The target is the hydrogenase maturation nickel metallochaperone HypA from a member of the Chloroflexota, and the sequence shown may be only one domain of it. HypA proteins help deliver nickel to hydrogenase enzymes as these mature.

Target sequence: MSPIPKSSALQLSSLARELGAEALRGRLERNEAGRWMVGHIEIESWLSRHQGLEVVLAVAAIDEEAPMSYMRVCRTCGNEYEGRVCPHCEAVRRRLRGG

The site has two faces. One is helical, with Lys6, Ser7, Leu10, Gln11, Ser13, Ser14 and Arg17. The other is built from loops and strand edges: Glu22 to Gly26, Val38 to Ile41, and the stretch from Glu65 through Met71, with Val73, Glu80 and Glu82 nearby. It therefore offers a greasy spot at Leu10, a positive charge at Arg17 and another at Arg25, and exposed backbone along Ser69 to Met71.

The binder is a 94-residue minibinder.

Starting design: GLTVTIKNGILTVTDDDGNTVTIQYKKKISKSKKNYKFNIEAELKGKYVYVEVMKVDGKVWAEVYASKEEPKDYYSNAPTLDLDALEGKTVTVQ

Structure prediction before any mutation:
Amino acid sequence: MSPIPKSSALQLSSLARELGAEALRGRLERNEAGRWMVGHIEIESWLSRHQGLEVVLAVAAIDEEAPMSYMRVCRTCGNEYEGRVCPHCEAVRRRLRGG
Amino acid sequence: GLTVTIKNGILTVTDDDGNTVTIQYKKKISKSKKNYKFNIEAELKGKYVYVEVMKVDGKVWAEVYASKEEPKDYYSNAPTLDLDALEGKTVTVQ
């Protein structure tokens, strides 16, 4: 089974939403208790909501050759940044504090 | 649930009580970056709303979800919206 492109994964997730289905997309790994996770969702708990029903399950690995950059917008100054703390606001605070 | 309206490069998220947050997502899209994402975290009366916009291979997508708990990580079960295909439309995302 070959990985699929990220765009194909998003198309699949978008179609699932359109049809009223829920898709999970994230890193597949075991947690410390040994239970399977997709991102923060525990798969067994997620599946249990459909116990006794006929379902369709499909799994595809996603090609991660081109990692995506991630940007946030500071609520205080409106600047875009990466990480948890706005570097513009942090630089201003440091200058005012100890200049 | 949340409703999402996509119109004229603006994504409007509305909760059950009519509170809204707007994102001018098209103005934030880099013409030079090919693959990237950004998010807006907003508070709507008793909920945290997370909106993630992704550009992938020339198409633009959004994932929208709400939580009563402060988000710490990614939301792997968020519905995915094809923003170009949904232009001028309103959808429910719960």
């Amino acid at each position: 089974m070959s990985p699929i492109p990220k765009s194909s994964a998003l198309q699949l997730s978008s179609l699932a939403r359109e049809l009223g289905a829920e898709a999970l997309r994230g890193r597949l790994e075991r947690n410390e208790a040994g239970r399977w996770m997709v991102g923060h969702i525990e798969i067994e708990s997620w599946l249990s909501r459909h116990q006794g029903l006929e379902v369709v399950l499909a799994v595809a690995a996603i090609d991660e050759e081109a990692p995506m950059s991630y940007m946030r917008v500071c609520r205080t100054c409106g600047n875009e940044y990466e990480g948890r703390v706005c570097p513009h606001c942090e630089a201003v605070r440091r200058r005012l504090r100890g200049g | 649930g949340l409703t999402v309206t996509i119109k004229n490069g603006i994504l409007t998220v509305t909760d059950d009580d009519g509170n809204t947050v707007t994102i001018q997502y098209k103005k934030k899209i880099s013409k030079s970056k090919k693959n990237y994402k950004f998010n807006i975290e907003a508070e709507l009366k008793g909920k945290y709303v997370y909106v993630e916009v992704m550009k992938v291979d020339g198409k633009v997508w959004a994932e929208v979800y709400a939580s009563k708990e402060e988000p710490k990580d990614y939301y792997s079960n968020a519905p995915t919206l094809d923003l170009d295909a949904l232009e001028g439309k309103t959808v429910t995302v719960q």

In the starting model, binder strand 4 (Tyr36 to Glu41) runs beside target residues Met68 to Arg75. Binder strands 5 and 6 place Met54, Val56 and Trp61 over the target helix. The loop from Tyr74 to Pro79 reaches the target's own loops, and Thr80 and Leu81 in strand 7 meet Ser13, Ser14 and Arg17. The structures here are computed, and so is every verdict on binding; none of it is experimental data. Each step tests one swap against the reference, the best design so far, and only a swap predicted to improve on the reference is carried forward.

If we introduce K7E, what we will see is steady binding, as far as the prediction can tell. Lys7 lies in binder strand 1 and has no lasting contact with the target, and Glu7 has none either. The swap reverses a charge, but probably too far from the target to matter. The reference stays as it was.

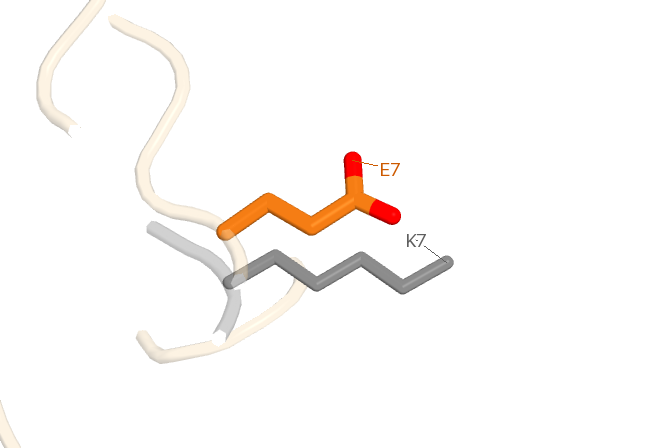
Close-up of K7E, old side chain gray and new one orange, with no target residue near enough to be drawn. Only one of the repeated predictions is pictured each time, with dashes for its possible hydrogen bonds; the description keeps to bonds found in a majority of the models.

Introducing W61Y into the binder lowers its predicted affinity for the target. Trp61, in strand 6, lies against Leu10, Gln11 and Ser14 of the target helix, and Tyr61 still meets all three. Elsewhere the model gains a salt bridge from binder Lys28 to target Glu80 and a hydrogen bond from binder Asp57 to target Ser7, yet the ranking falls. A likely reason is size: tyrosine's smaller ring covers less of the helix. Trp61 stays.

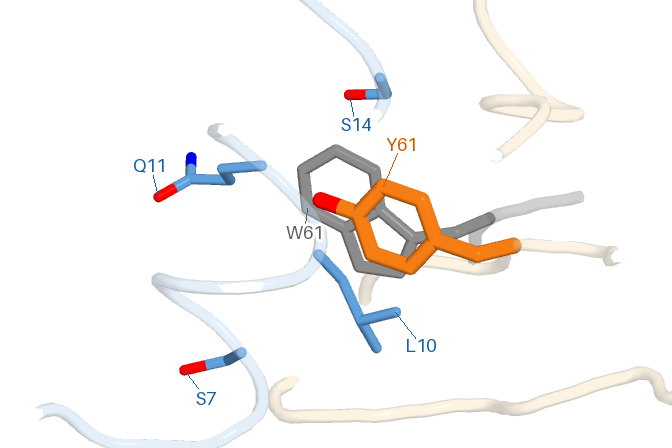
Close-up of W61Y with target residues Ser7, Leu10, Gln11 and Ser14.

After S76V, the binder is expected to show a loss in affinity relative to the running best. Ser76 sits in the loop before strand 7, where its backbone pairs with that of target Arg25 and its side chain hydrogen-bonds to the backbone of Val38. Val76 has neither bond and only grazes Ala23 and Leu24. The whole binder also shifts, and Asn77 loses its hydrogen bond to Glu22. Valine's side chain cannot hydrogen-bond, which plausibly contributes, though the shift blurs the comparison. Ser76 is kept.

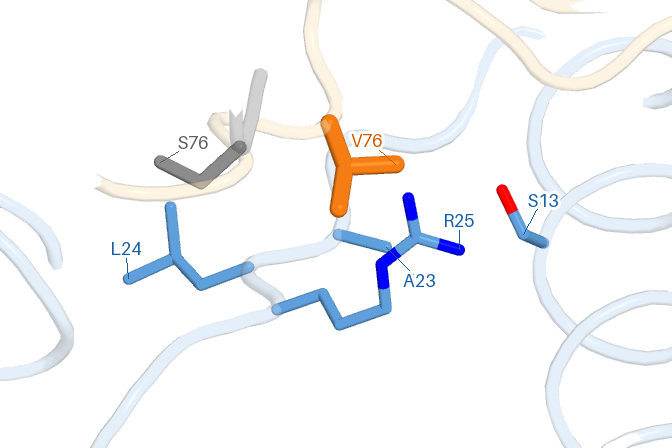
Close-up of S76V, the old binder laid onto the new pose, with target residues Ser13, Ala23, Leu24 and Arg25.

It is the L81D variant whose binding to the target is assessed here, and that binding is predicted to be far weaker than that of the running best. Leu81, in strand 7, rests on target Arg17. With Asp81 the model no longer settles on a trustworthy placement, so there are no new contacts to read. Opposite charges might have been expected to attract here; the inference is that this spot favors a nonpolar side chain over a short acidic one. Leu81 remains in the reference.

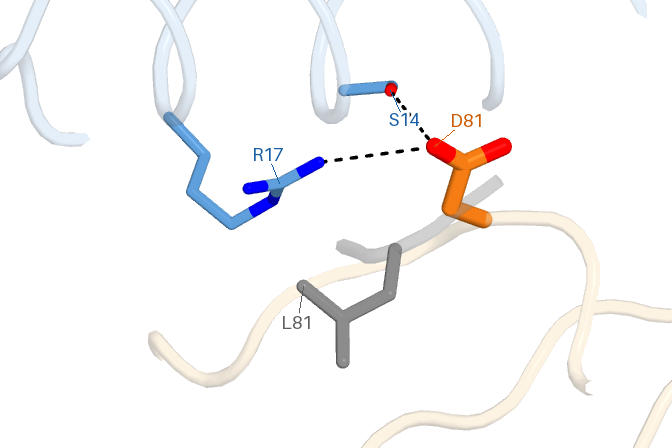
Close-up of L81D with target residues Ser14 and Arg17.

Now, when it comes to M54V, predicted binding to the target gets worse. Met54, in strand 5, reaches target Leu10, while Val54 makes only faint contact with it. Several bonds in strand 4 disappear too, among them the one between the backbones of binder Lys37 and target Met71, and the one from Asn39 to Tyr70. Valine is shorter than methionine, so it probably fills the space over Leu10 less well. The reference keeps Met54.

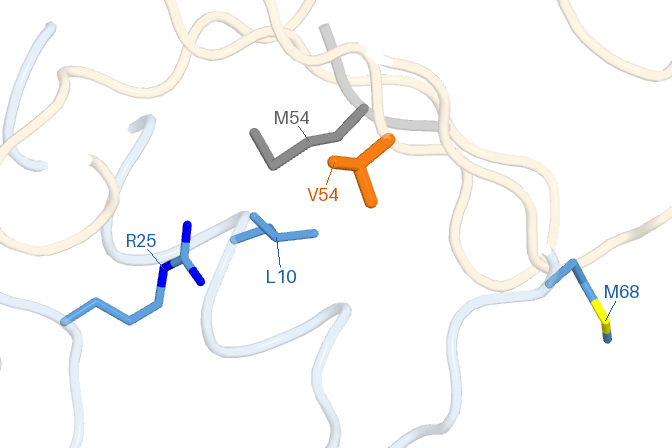
Close-up of M54V with target residues Leu10, Arg25 and Met68.

If we introduce T80E, what we will see in the prediction is much looser binding. Thr80, in strand 7, nestles against target Ser13 and Ser14, and its backbone hydrogen-bonds to Arg17. With Glu80 in the binder, the predicted complex loses any dependable arrangement. Glutamate is both larger than threonine and charged, and either property could be at fault; this swap alone cannot separate them. Thr80 stays.

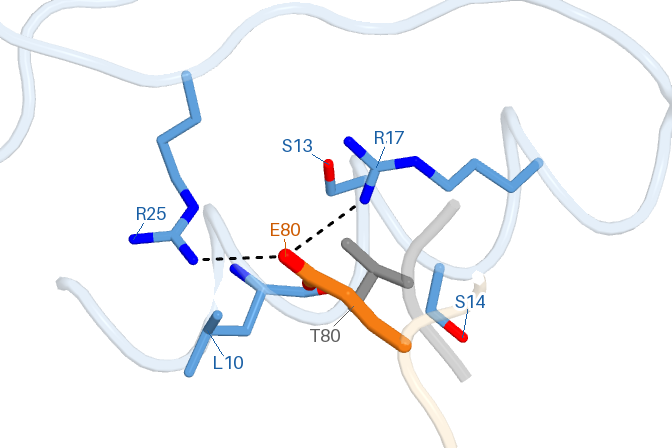
Close-up of T80E with target residues Leu10, Ser13, Ser14, Arg17 and Arg25.

Introducing Y75K into the binder keeps its predicted affinity for the target about where it was. Tyr75 is a loop residue lying against target His40, and Lys75 covers the same histidine. The neighboring Ser76 also gains a side-chain hydrogen bond to the backbone of His40. Both side chains are long, which may be why one can stand in for the other here. With no predicted gain, the reference keeps its tyrosine.

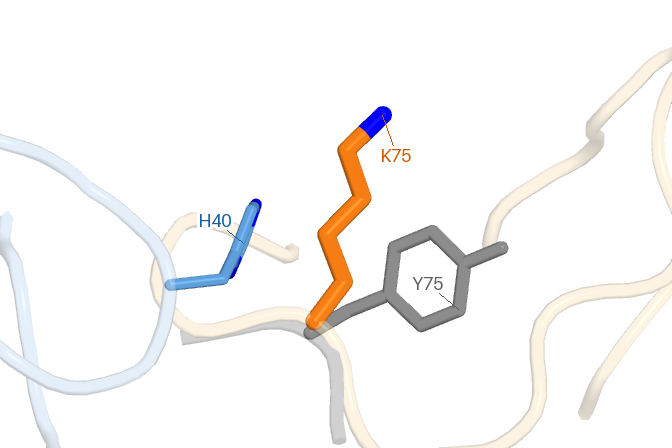
Close-up of Y75K with target residue His40.

After P79E, the binder is predicted to show a loss in affinity relative to the running best. Pro79, at the end of the loop, lies against target Arg17, and Glu79 replaces that contact with a salt bridge to the same arginine. Meanwhile Met54 loses its hold on Leu10, and Asn77 loses its hydrogen bond to Glu22. The new charge pair apparently does not make up for what goes missing around it. Pro79 is retained.

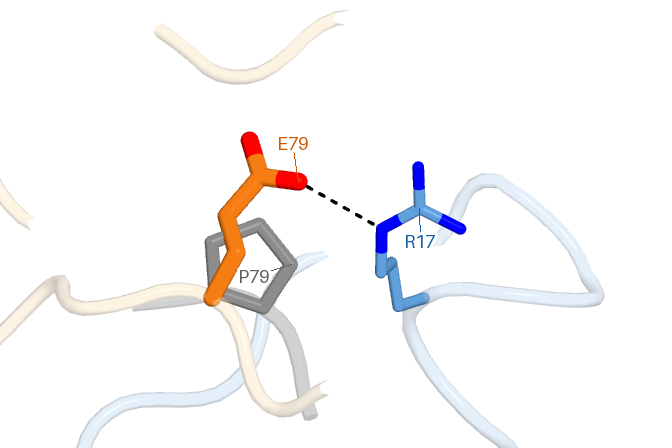
Close-up of P79E with target residue Arg17.

It is the Y74F variant whose binding to the target is assessed here, and that binding is predicted to be on par with that of the running best. Tyr74, a loop residue, rests on target Gly39, whereas Phe74 just brushes His40. Some strand 4 hydrogen bonds vanish as well, including Asn39 to Tyr70. The swap removes only a hydroxyl and leaves the aromatic ring, which may explain the small effect, though the lost bonds would have suggested a decline. The reference does not change.

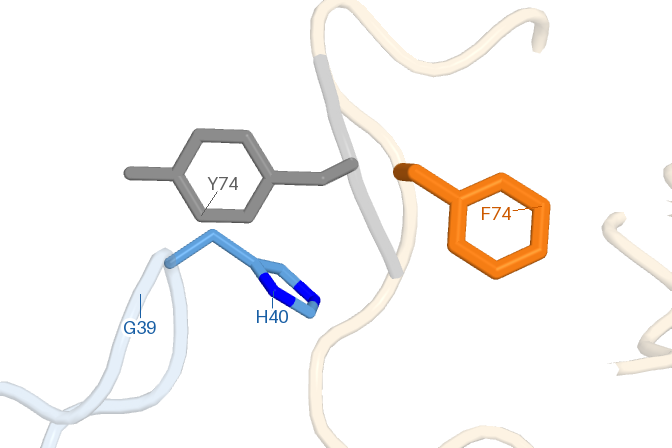
Close-up of Y74F with target residues Gly39 and His40.

Now, when it comes to L81F, predicted binding to the target gets better. Phe81 lies on Arg17, as Leu81 did, and binder Asn35 newly touches Met68. The backbone hydrogen bond from Glu41 to Arg75 is lost. A plausible reason for the gain is that the flat aromatic ring offers arginine a broader surface, and one well suited to a positive charge. L81F is carried forward, so the reference now has Phe81.

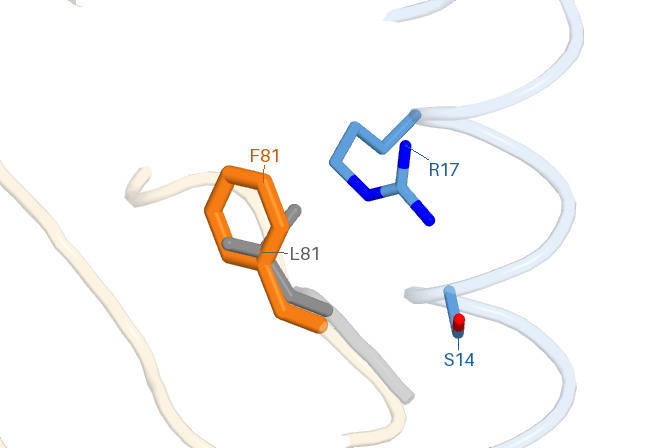
Close-up of L81F with target residues Ser14 and Arg17.

If we introduce T80E into this new reference, what we will see is again predicted to be much looser binding. Thr80 still has Ser13 and Ser14 beside it and its backbone bond to Arg17, and with Glu80 the model once more fails to place the binder reliably. Having phenylalanine next door does not make the glutamate tolerable. Size and charge remain tangled as explanations. Thr80 stays.

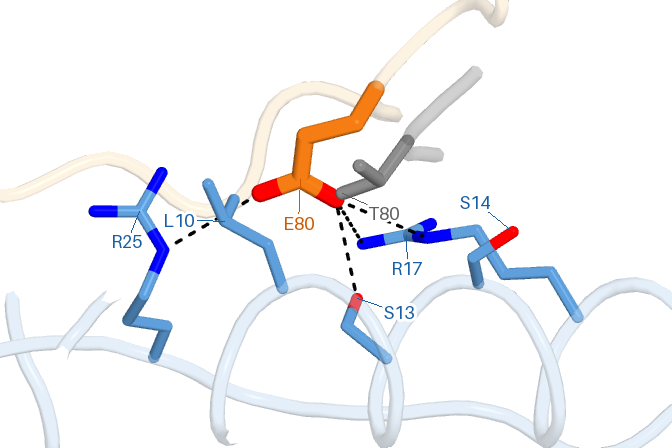
Close-up of T80E, now beside Phe81, with target residues Leu10, Ser13, Ser14, Arg17 and Arg25.

Introducing T80Y into the binder sharply lowers its predicted affinity for the target. Tyrosine keeps a hydroxyl, as threonine has, but sets it on a large ring. The contacts with Ser13, Ser14 and Arg17 can no longer be read, because no dependable complex is predicted. Tyrosine carries no charge, so charge alone cannot account for the failures at this position; bulk is the likelier cause. The reference is unchanged.

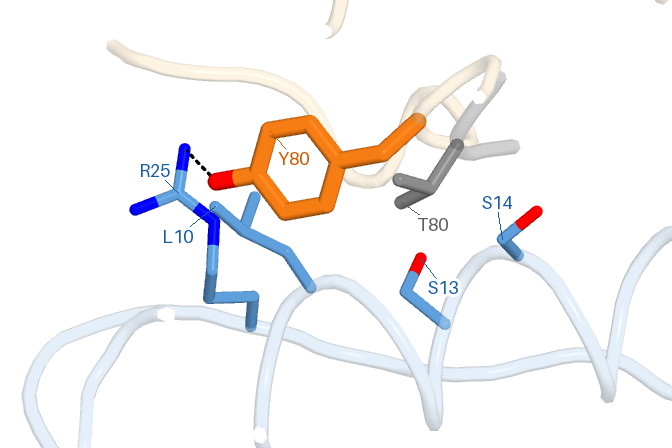
Close-up of T80Y with target residues Leu10, Ser13, Ser14 and Arg25.

After T80M, the binder is expected to show a large loss in affinity relative to the running best. Methionine is uncharged and flexible, and it could in principle have found company in nearby Leu10. Instead the prediction again gives no binding arrangement to rely on. Glutamate, tyrosine and methionine differ in chemistry but are all bigger than threonine, which points to limited room beside Ser13 and Ser14. Thr80 is kept.

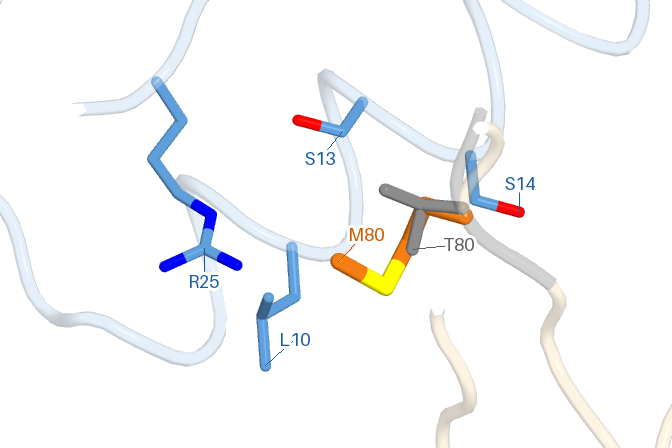
Close-up of T80M with target residues Leu10, Ser13, Ser14 and Arg25.

It is the E41Q variant whose binding to the target is assessed here, and that binding is predicted to be stronger than that of the running best. Glu41, in strand 4, forms a salt bridge with target Arg72, while Gln41 has no lasting contact. The neighboring Ile40 also loses its touch on Val73, and Tyr75 regains His40. On balance these contacts do not explain the improvement, since a salt bridge is given up for little visible return. E41Q is carried forward, joining Phe81 in the reference.

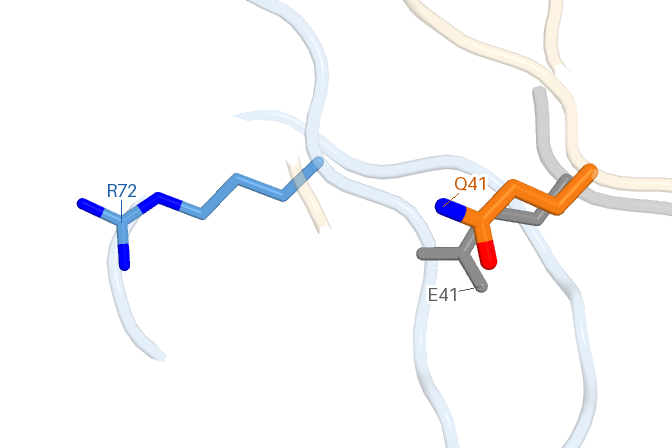
Close-up of E41Q with target residue Arg72.

Now, when it comes to F81E, predicted binding to the target gets far worse. Phe81 lies over Arg17, and putting Glu81 there leaves the model without a credible pose. As with aspartate earlier, an acid facing an arginine looks reasonable on paper yet fails in the prediction. Glutamate is longer than aspartate, so short reach is unlikely to be the whole problem; the loss of a nonpolar surface fits both. Phe81 stays.

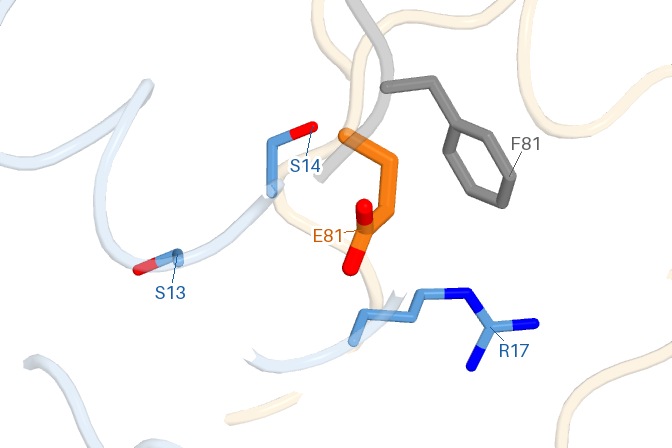
Close-up of F81E with target residues Ser13, Ser14 and Arg17.

If we introduce Y75T, what we will see is looser binding, again by prediction. Tyr75 covers His40, and Thr75 has no steady contact with the target. Binder Lys72 and the backbone of Ser76 let go of His40 as well. New contacts appear elsewhere, such as Tyr36 hydrogen-bonding to Glu80, but do not compensate. Threonine is probably too small to reach the histidine, whereas lysine, tried earlier, did reach it. The reference keeps Tyr75.

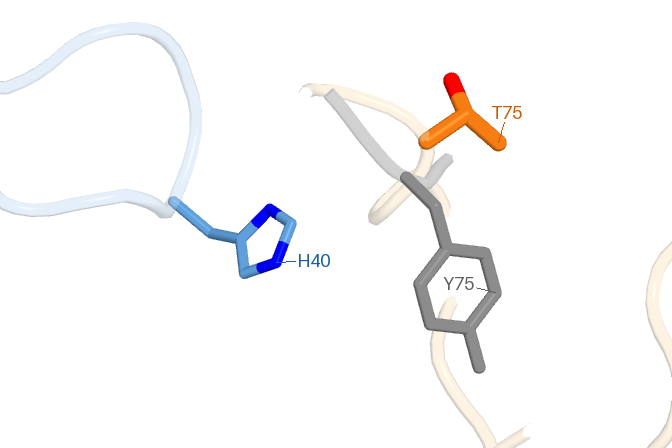
Close-up of Y75T with target residue His40.

The overall best design is therefore the starting one with two swaps, L81F and E41Q. It is predicted to bind far better than the start, and its modelled interface is a confident one.

Final design: GLTVTIKNGILTVTDDDGNTVTIQYKKKISKSKKNYKFNIQAELKGKYVYVEVMKVDGKVWAEVYASKEEPKDYYSNAPTFDLDALEGKTVTVQ

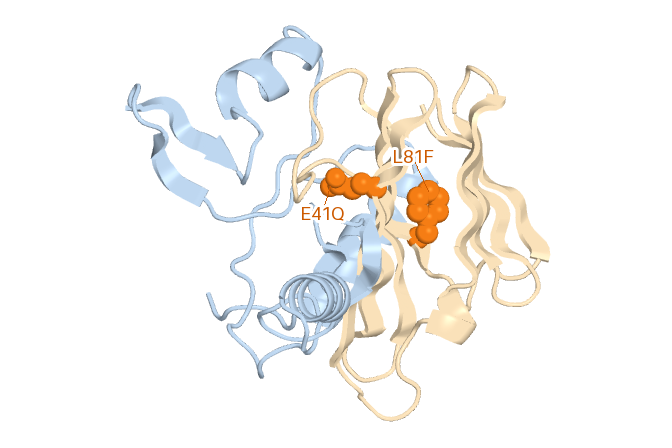
The whole final complex, target pale blue and binder pale orange, with the side chains that differ from the start, Phe81 and Gln41, as orange spheres.

What the predictions favor at this site is a nonpolar patch over the helix, a snug strand 7 and a loop rich in hydrogen bonds. Over Leu10, the binder wants long or broad nonpolar side chains: Met54 and Trp61 both outrank their smaller replacements, valine and tyrosine. Over Arg17, position 81 wants a nonpolar side chain, with phenylalanine ahead of leucine. Both acids fail there, and at position 79 a salt bridge to the same arginine ranks below plain proline. An arginine on the target is thus no automatic invitation to an acid.

Position 80 wants to stay small. Threonine fits beside Ser13 and Ser14, and every larger side chain tried costs the model its pose. At position 76, serine serves the backbone of the target's loops, and valine cannot replace its side-chain bond, although the shifted pose leaves some doubt about how much that bond is worth. Position 75 needs enough length to cover His40: tyrosine and lysine manage it, threonine does not. Position 74 tolerates losing its hydroxyl, at least in the starting background.

At position 41, glutamine is favored over glutamate for reasons the contacts do not show, so it is safer to treat this as an observation than as a rule. Position 7 lies outside the interface and has little influence. What to avoid, then, is bulk at position 80, acids at 79 and 81, and trimming the side chains that cover Leu10 and His40.